A protein surface crowded with charge is awkward to bind: every charged side chain wants a partner, and greasy patches between them want something quite different. The target here, an antibiotic biosynthesis monooxygenase from Sphingobacteriaceae, offers such a surface. One helix presents N63, R66, D67, E69, I72, K73, W75, K76 and K79; nearby lie R4 and the stretch from K85 to W89. The binder is a nanobody, numbered sequentially along the chain.

Target sequence: MMIRLVKMEFEEDKVALFSSIFEKVKPMILKMDGCVDVNLHQDIKNSNIFFTISHWENEAALNVYRDSELFIKTWKKVKPLFKNKAEAWSLSS

Starting nanobody sequence: DVQLVESGGGLVQPGGSLRLSCAASGDISGVYRYGWYRQAPGKQRELVATISSSGALFYADSVKGRFTISRDNAKNTVYLQMNSLRPEDTAVYYCNADAETSRGIELEYWGQGTLVTVSS

Here is the predicted structure of the unmutated complex.
């Protein structure tokens, strides 16, 4: 079991668009083989900062997702909305 | 930083072929995906093909069976073989790289683009 944490900081006027994108893609991510869950969390103090926290059976399952059409197309839509570069961590559980 | 330099664009007849090259240099250790995108006049940039560090391939439906992405790790070069070219393939083709640093920073790099014109 591993945890994937992704921090994203958006331009203030792009927050609603990102939230909409995540709502649409969450069910599709959950269908990926080896995906245990994925949830979106918004920073209480800085509402333009979000974290996705996802759990994967192993790193190989995460890597298959990251190589998928779903990830490639989603990331392409999301990257232009960033105020700052995204950061990510792969953590033991 | 990563630098991407495309070459191989030009004028070609319908049904013809071209091979694009993208030479990657700099700190490429964190690159996990290379890709080709294209942008036709008056249109949005669109994904054409990708190759991941694991060798996983993706192709847009419009190019499947006609285009092949590949790489030469010894030369740090990514190729796009374009066969059976059509007028709608006319665009500026861009090489792209997605990278994640050892500190987890997600980065994106683009080349300058190379023009492909398919015209009789």

All structures here are models, and whether a mutation helps, hurts or leaves binding alone was likewise judged by computation, not by experiment.

At the start, the binder's R33, S52 and S54 all reach the target's D67, while its third loop sets E100 and E106 against the target's R4 and R66, and D98 and E108 against K79. Each variant below is compared with the incumbent, the best design so far, and replaces it only if it comes out ahead.

The first variant is S54->H/A56->Y, both in the binder's second loop. S54 hydrogen-bonds to the target's D67, and A56 packs against the same residue. The pair is predicted to weaken binding, so the starting design remains the incumbent. H54 now rests on N63, Y56 still packs on D67, and the binder's R33 loses its salt bridge to D67. The likely cost is this poorer pairing of D67's negative charge.

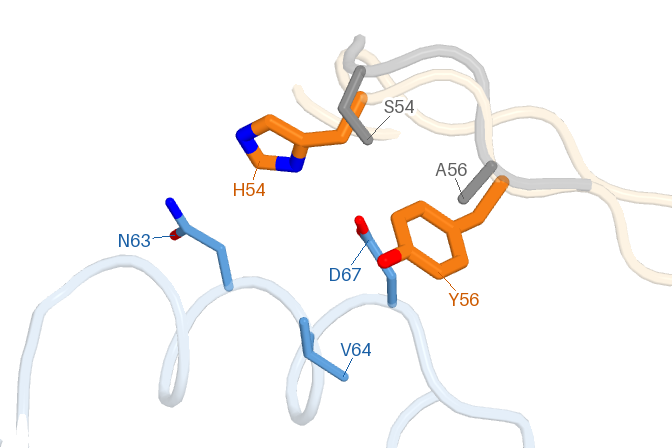
S54->H/A56->Y near the target's N63, V64 and D67, with the old side chains in gray, the new ones in orange and the target's residues in blue. Throughout, dashed lines are the polar contacts of just the one model drawn; some don't hold up in repeat predictions, and the text doesn't count them.

F58->E/I105->L changes two separate patches. F58 lies across the target's E69 and K73; I105 packs on K85. This variant comes out far behind in the prediction and is dropped. The model gives no trustworthy placement for either new side chain, so there are no contacts to interpret. One plausible problem is a negative charge at 58 facing the target's own E69.

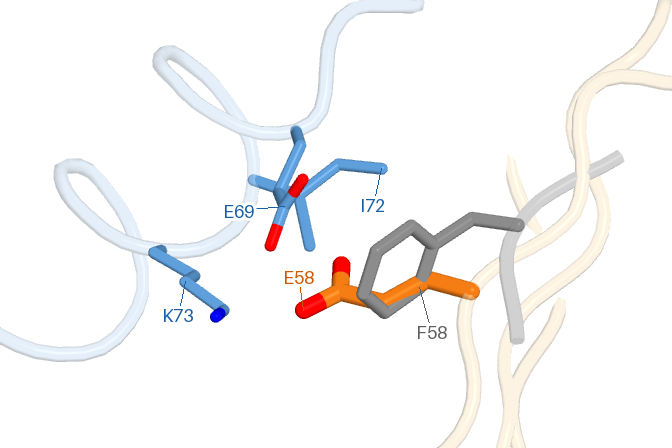
F58->E beside the target's E69, I72 and K73.

S52->D/F58->Y returns to the second loop, where S52 hydrogen-bonds to the target's D67 and F58 covers E69 and K73. The variant is predicted to be severely harmful, and the incumbent stands. Again the modelled placement is too uncertain to read. An acid at 52 would probably be repelled by D67, though the pair can't show how much each mutation contributes.

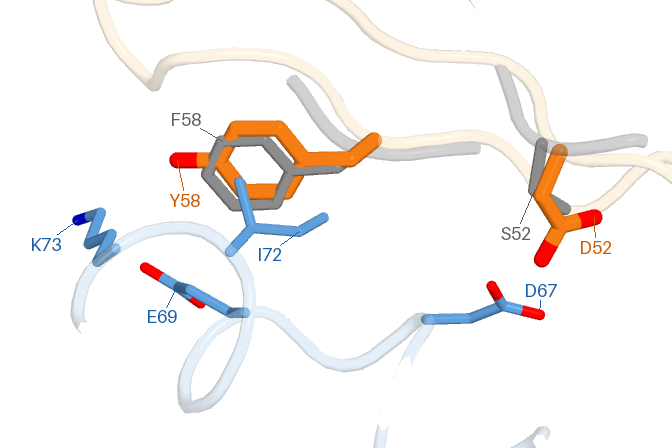
S52->D/F58->Y beside the target's D67, E69, I72 and K73.

D98->E/E106->L moves to the third loop. D98 forms a salt bridge with the target's K79. E106 does the same with R4 and R66, packs on W75 and A86, and pairs backbone to backbone with A86. Together the mutations are predicted to strengthen binding, and both are carried forward in a new incumbent. E98 keeps K79 and adds a hydrogen bond to W75. L106 gives up the salt bridges, keeps the backbone pairing, and packs on W75, A86 and A88; E100 loses R66 but holds R4. Leucine probably suits this greasy patch, though the pair leaves the credit shared.

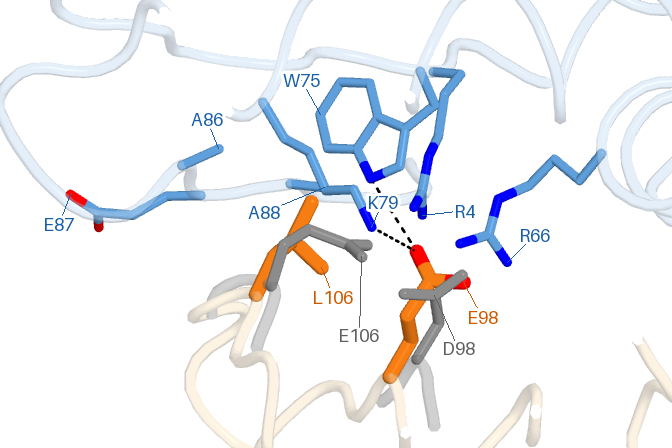
D98->E/E106->L among the target's R4, R66, W75, K79, A86, E87 and A88.

G104->F/L106->H tests two neighbours in that loop. G104 pairs backbone to backbone with the target's A88, and L106 has the packing just described. The variant is predicted to weaken binding greatly, so L106 and G104 stay. Both backbone pairings survive, F104 packs on A88 and W89, and E100 regains R66, yet H106 no longer reaches A88. Histidine is more polar than leucine, which may suit the patch less well, but the contacts alone don't explain so large a drop.

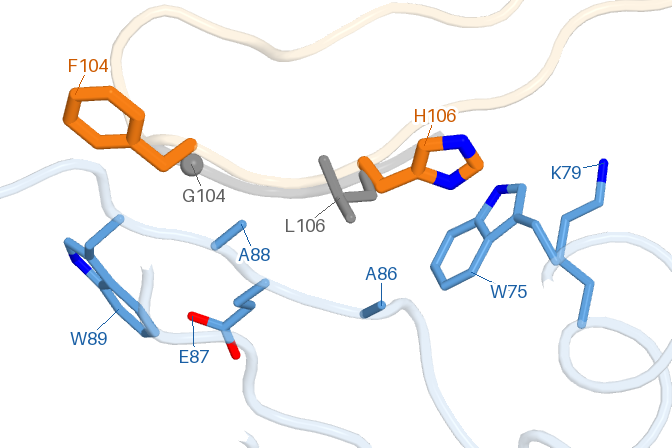
G104->F/L106->H beside the target's W75, K79, A86, E87, A88 and W89.

R103->K is a single mutation at a residue that only grazes the target's W89. It is predicted to be harmless, leaving binding about the same, and the incumbent is kept. K103 touches W89 just as lightly. Swapping one positive side chain for another at the margin of the interface probably changes little.

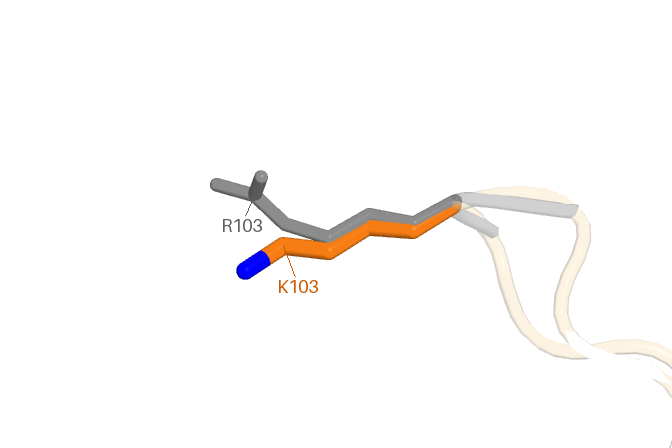
R103->K, with no target residue close enough to be drawn.

E100->W is also a single mutation, replacing the acid that forms a salt bridge with the target's R4. In the prediction it falls far behind, and E100 is retained. The tryptophan has no reliable modelled position. Since this mutation stands alone, the loss belongs to it, and the likeliest reason is that a neutral ring can't answer R4's positive charge.

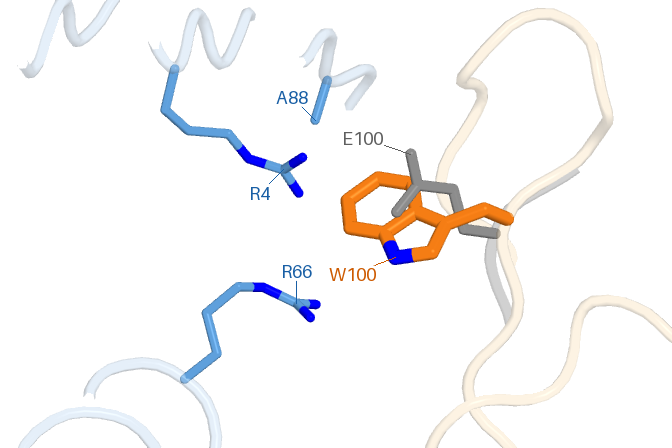
E100->W near the target's R4, R66 and A88.

Y32->N/R33->S alters the first loop. Y32 packs on the target's R66. R33 hydrogen-bonds to R66's backbone, forms a salt bridge with D67 and packs on I72. The variant is predicted to be very harmful and is set aside. N32 has only a slight contact with R66, S33 has no lasting contact at all, and E98 loses its hydrogen bond to W75. Serine is probably too short, and lacks the charge, to replace arginine opposite D67.

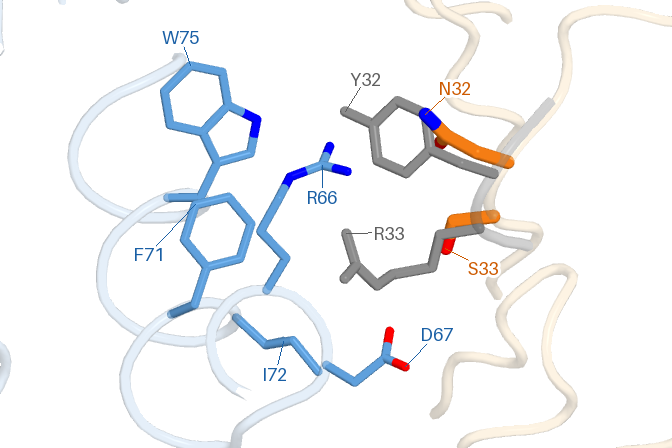
Y32->N/R33->S near the target's R66, D67, F71, I72 and W75.

I105->L/L106->K changes adjacent third-loop residues: I105 packs on the target's K85, and L106 on W75, A86 and A88. Binding is predicted to weaken greatly, so neither mutation is kept. L105 makes only glancing contact with K85, A86 and E87. K106 keeps its backbone pairing and much of the packing, but brings a positive charge close to R4 and R66, where repulsion is the likely penalty.

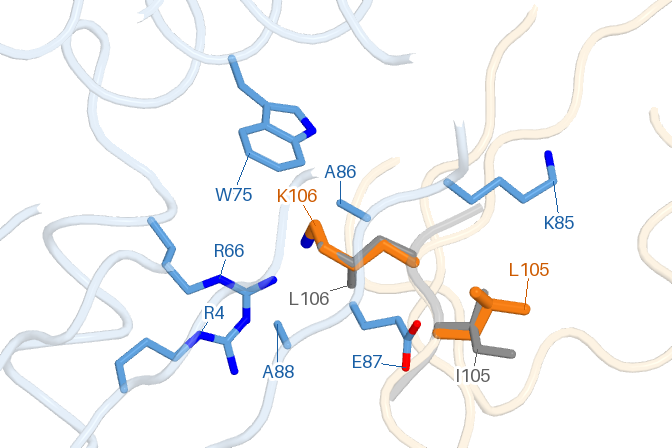
I105->L/L106->K among the target's R4, R66, W75, K85, A86, E87 and A88.

Y32->F/S54->L removes two polar groups, one from a tyrosine packed on the target's R66 and one from a serine hydrogen-bonded to D67. The prediction places this variant far behind, and the incumbent remains. Neither new side chain is confidently positioned. Leucine can't hydrogen-bond to D67 through its side chain, which may be part of the trouble.

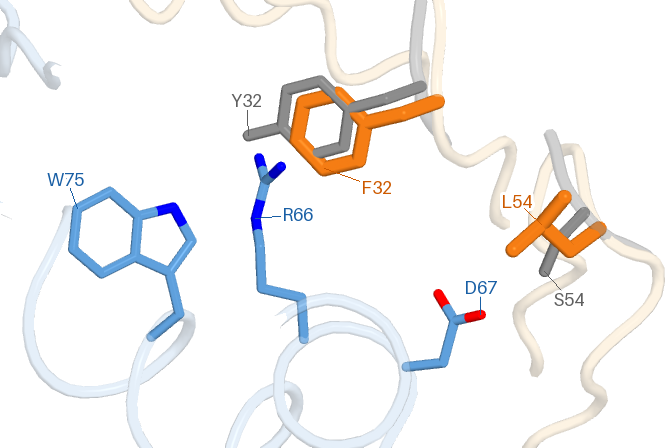
Y32->F/S54->L near the target's R66, D67 and W75.

A56->P/L106->Y pairs a second-loop mutation beside the target's D67 with another replacement for the leucine over W75, A86 and A88. It is predicted to weaken binding, and both mutations are discarded. Yet P56 still packs on D67, while Y106 keeps all of leucine's contacts and adds hydrogen bonds to R4 and R66. E100 even regains R66. The contacts don't explain this result; a longer list of them is no guarantee of a better prediction.

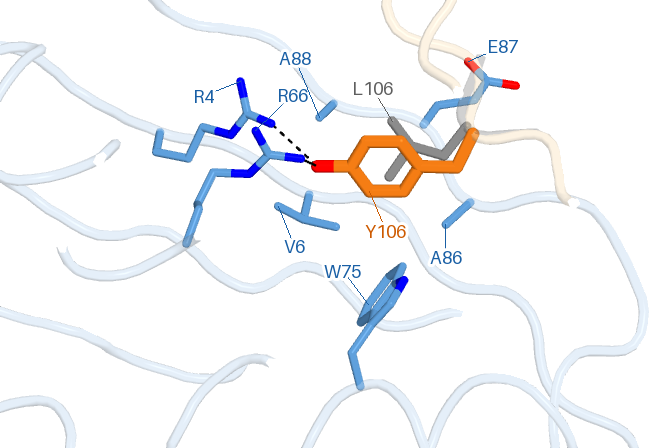
L106->Y among the target's R4, V6, R66, W75, A86, E87 and A88.

E108->D shortens an acid that packs on the target's K79 and forms a salt bridge with it. This single mutation is predicted to strengthen binding, so D108 joins E98 and L106 in the new incumbent. Both contacts with K79 persist, while E98 loses its hydrogen bond to W75. The negative charge that suits K79 is preserved, but nothing in the contacts shows why the shorter acid should be better.

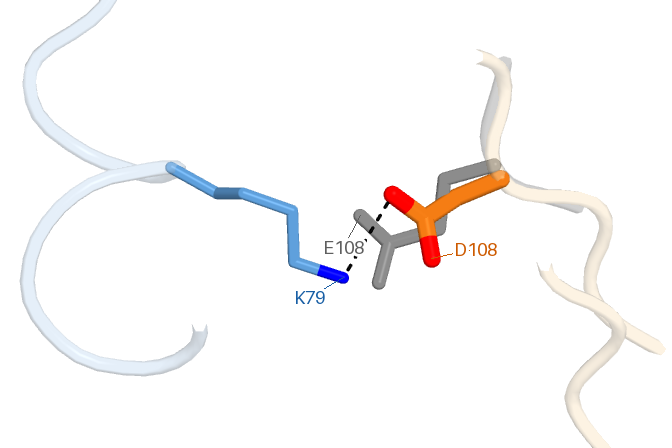
E108->D beside the target's K79.

A56->S/E100->K combines a small polar replacement next to the target's D67 with a charge reversal opposite R4. The variant is predicted to be very harmful, and the incumbent is unchanged. S56 gains a hydrogen bond to D67, and K100 one to A88's backbone. But K100 sits near R4 with like charge, the probable source of strain, and packing by R33 on I72, L47 on K76 and F58 on K73 disappears.

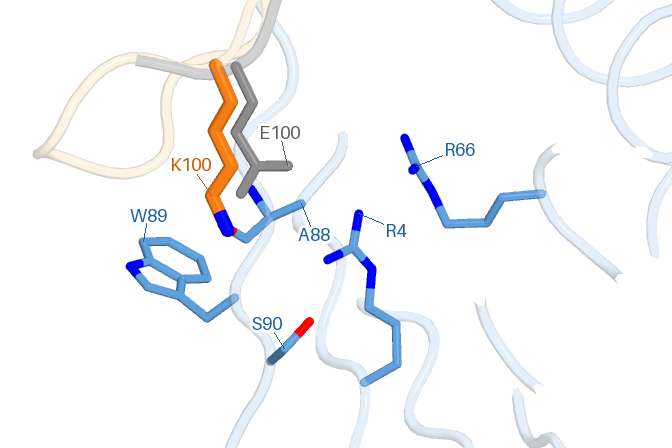
E100->K near the target's R4, R66, A88, W89 and S90.

G104->Y places a large ring at the glycine whose backbone pairs with the target's A88. On its own, it comes out behind in the prediction, and G104 stays. The backbone pairing is intact and Y104 also packs on W89, so the contacts show no obvious loss. Perhaps the bulk itself is poorly tolerated here.

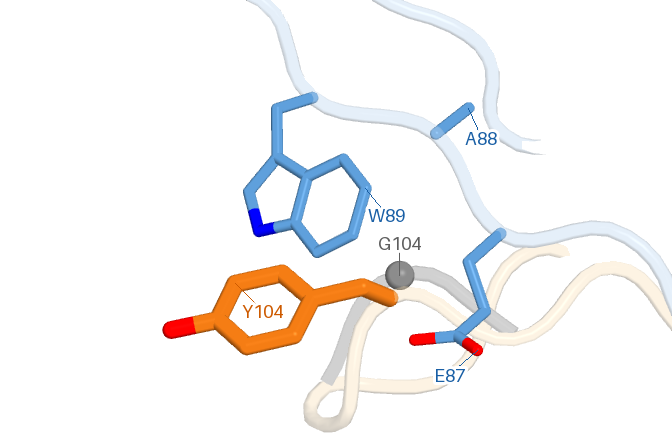
G104->Y beside the target's E87, A88 and W89.

S54->R/I105->T joins the second and third loops: S54 hydrogen-bonds to the target's D67, and I105 packs on K85. The pair is predicted to be helpful, and both mutations enter the incumbent. R54 forms a salt bridge with D67 and packs on N63, despite like charge near R66. T105 still packs on K85, and R103 gains a backbone hydrogen bond to W89. Arginine's positive charge is a natural match for D67, though the share due to each mutation is unknown.

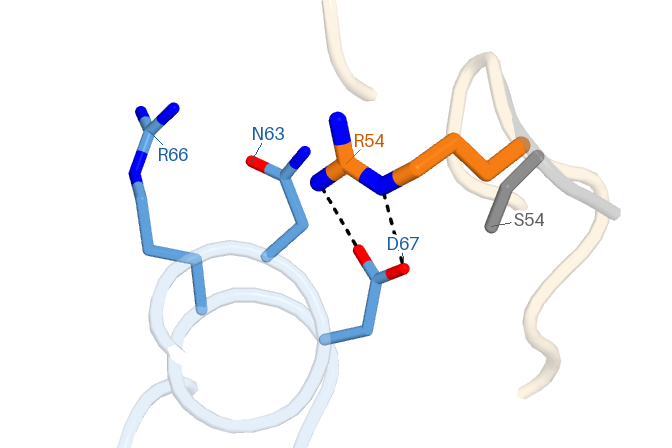
S54->R near the target's N63, R66 and D67.

R33->I/S52->N affects two residues that converge on the target's D67: R33 by salt bridge, alongside its contacts with R66's backbone and I72, and S52 by hydrogen bond. The variant is predicted to be far weaker and is rejected. N52 keeps the hydrogen bond and I33 still packs on I72, but I33 has neither the salt bridge nor the bond to R66's backbone. R103's backbone bond to W89 goes too. Losing arginine's charge is the likeliest cause.

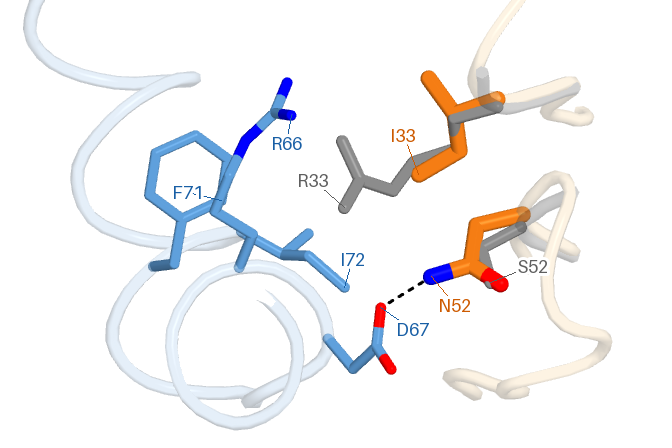
R33->I/S52->N near the target's R66, D67, F71 and I72.

The best design is therefore the S54->R/I105->T variant, which differs from the start by S54->R, D98->E, I105->T, E106->L and E108->D. It is predicted to bind far more strongly than the starting nanobody.

Final nanobody sequence: DVQLVESGGGLVQPGGSLRLSCAASGDISGVYRYGWYRQAPGKQRELVATISSRGALFYADSVKGRFTISRDNAKNTVYLQMNSLRPEDTAVYYCNAEAETSRGTLLDYWGQGTLVTVSS

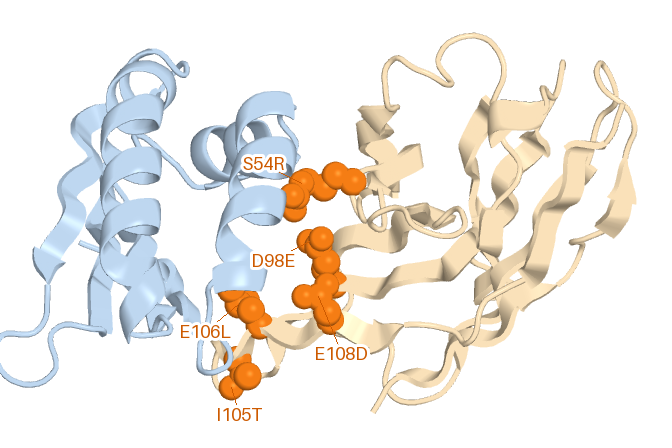
The whole final complex, with the target in pale blue, the binder in pale orange and the side chains that differ from the start as orange spheres.

What this target wants, as far as the predictions show, is charge matched residue by residue around a small greasy patch. Facing D67, they favor arginine at 33 and 54; serine at 52 also serves, and an acid there is a poor bet. Facing R4, position 100 should stay acidic: tryptophan alone is predicted to be very harmful, and lysine does badly in a pair. Facing K79, acids suit 98 and 108, with aspartate favored at 108 by a direct test.

Over W75, A86 and A88, leucine at 106 is favored over the glutamate, histidine, lysine and tyrosine tried there, though always alongside another mutation. Glycine suits 104, where tyrosine alone comes out behind. Phenylalanine at 58 and alanine at 56 are the safer choices, but their replacements were tested only in pairs. The same doubt covers tyrosine at 32 and threonine at 105, while 103 accepts arginine or lysine equally. Above all, avoid placing like charges together without a compensating partner, and don't trade a well-matched side chain for sheer bulk.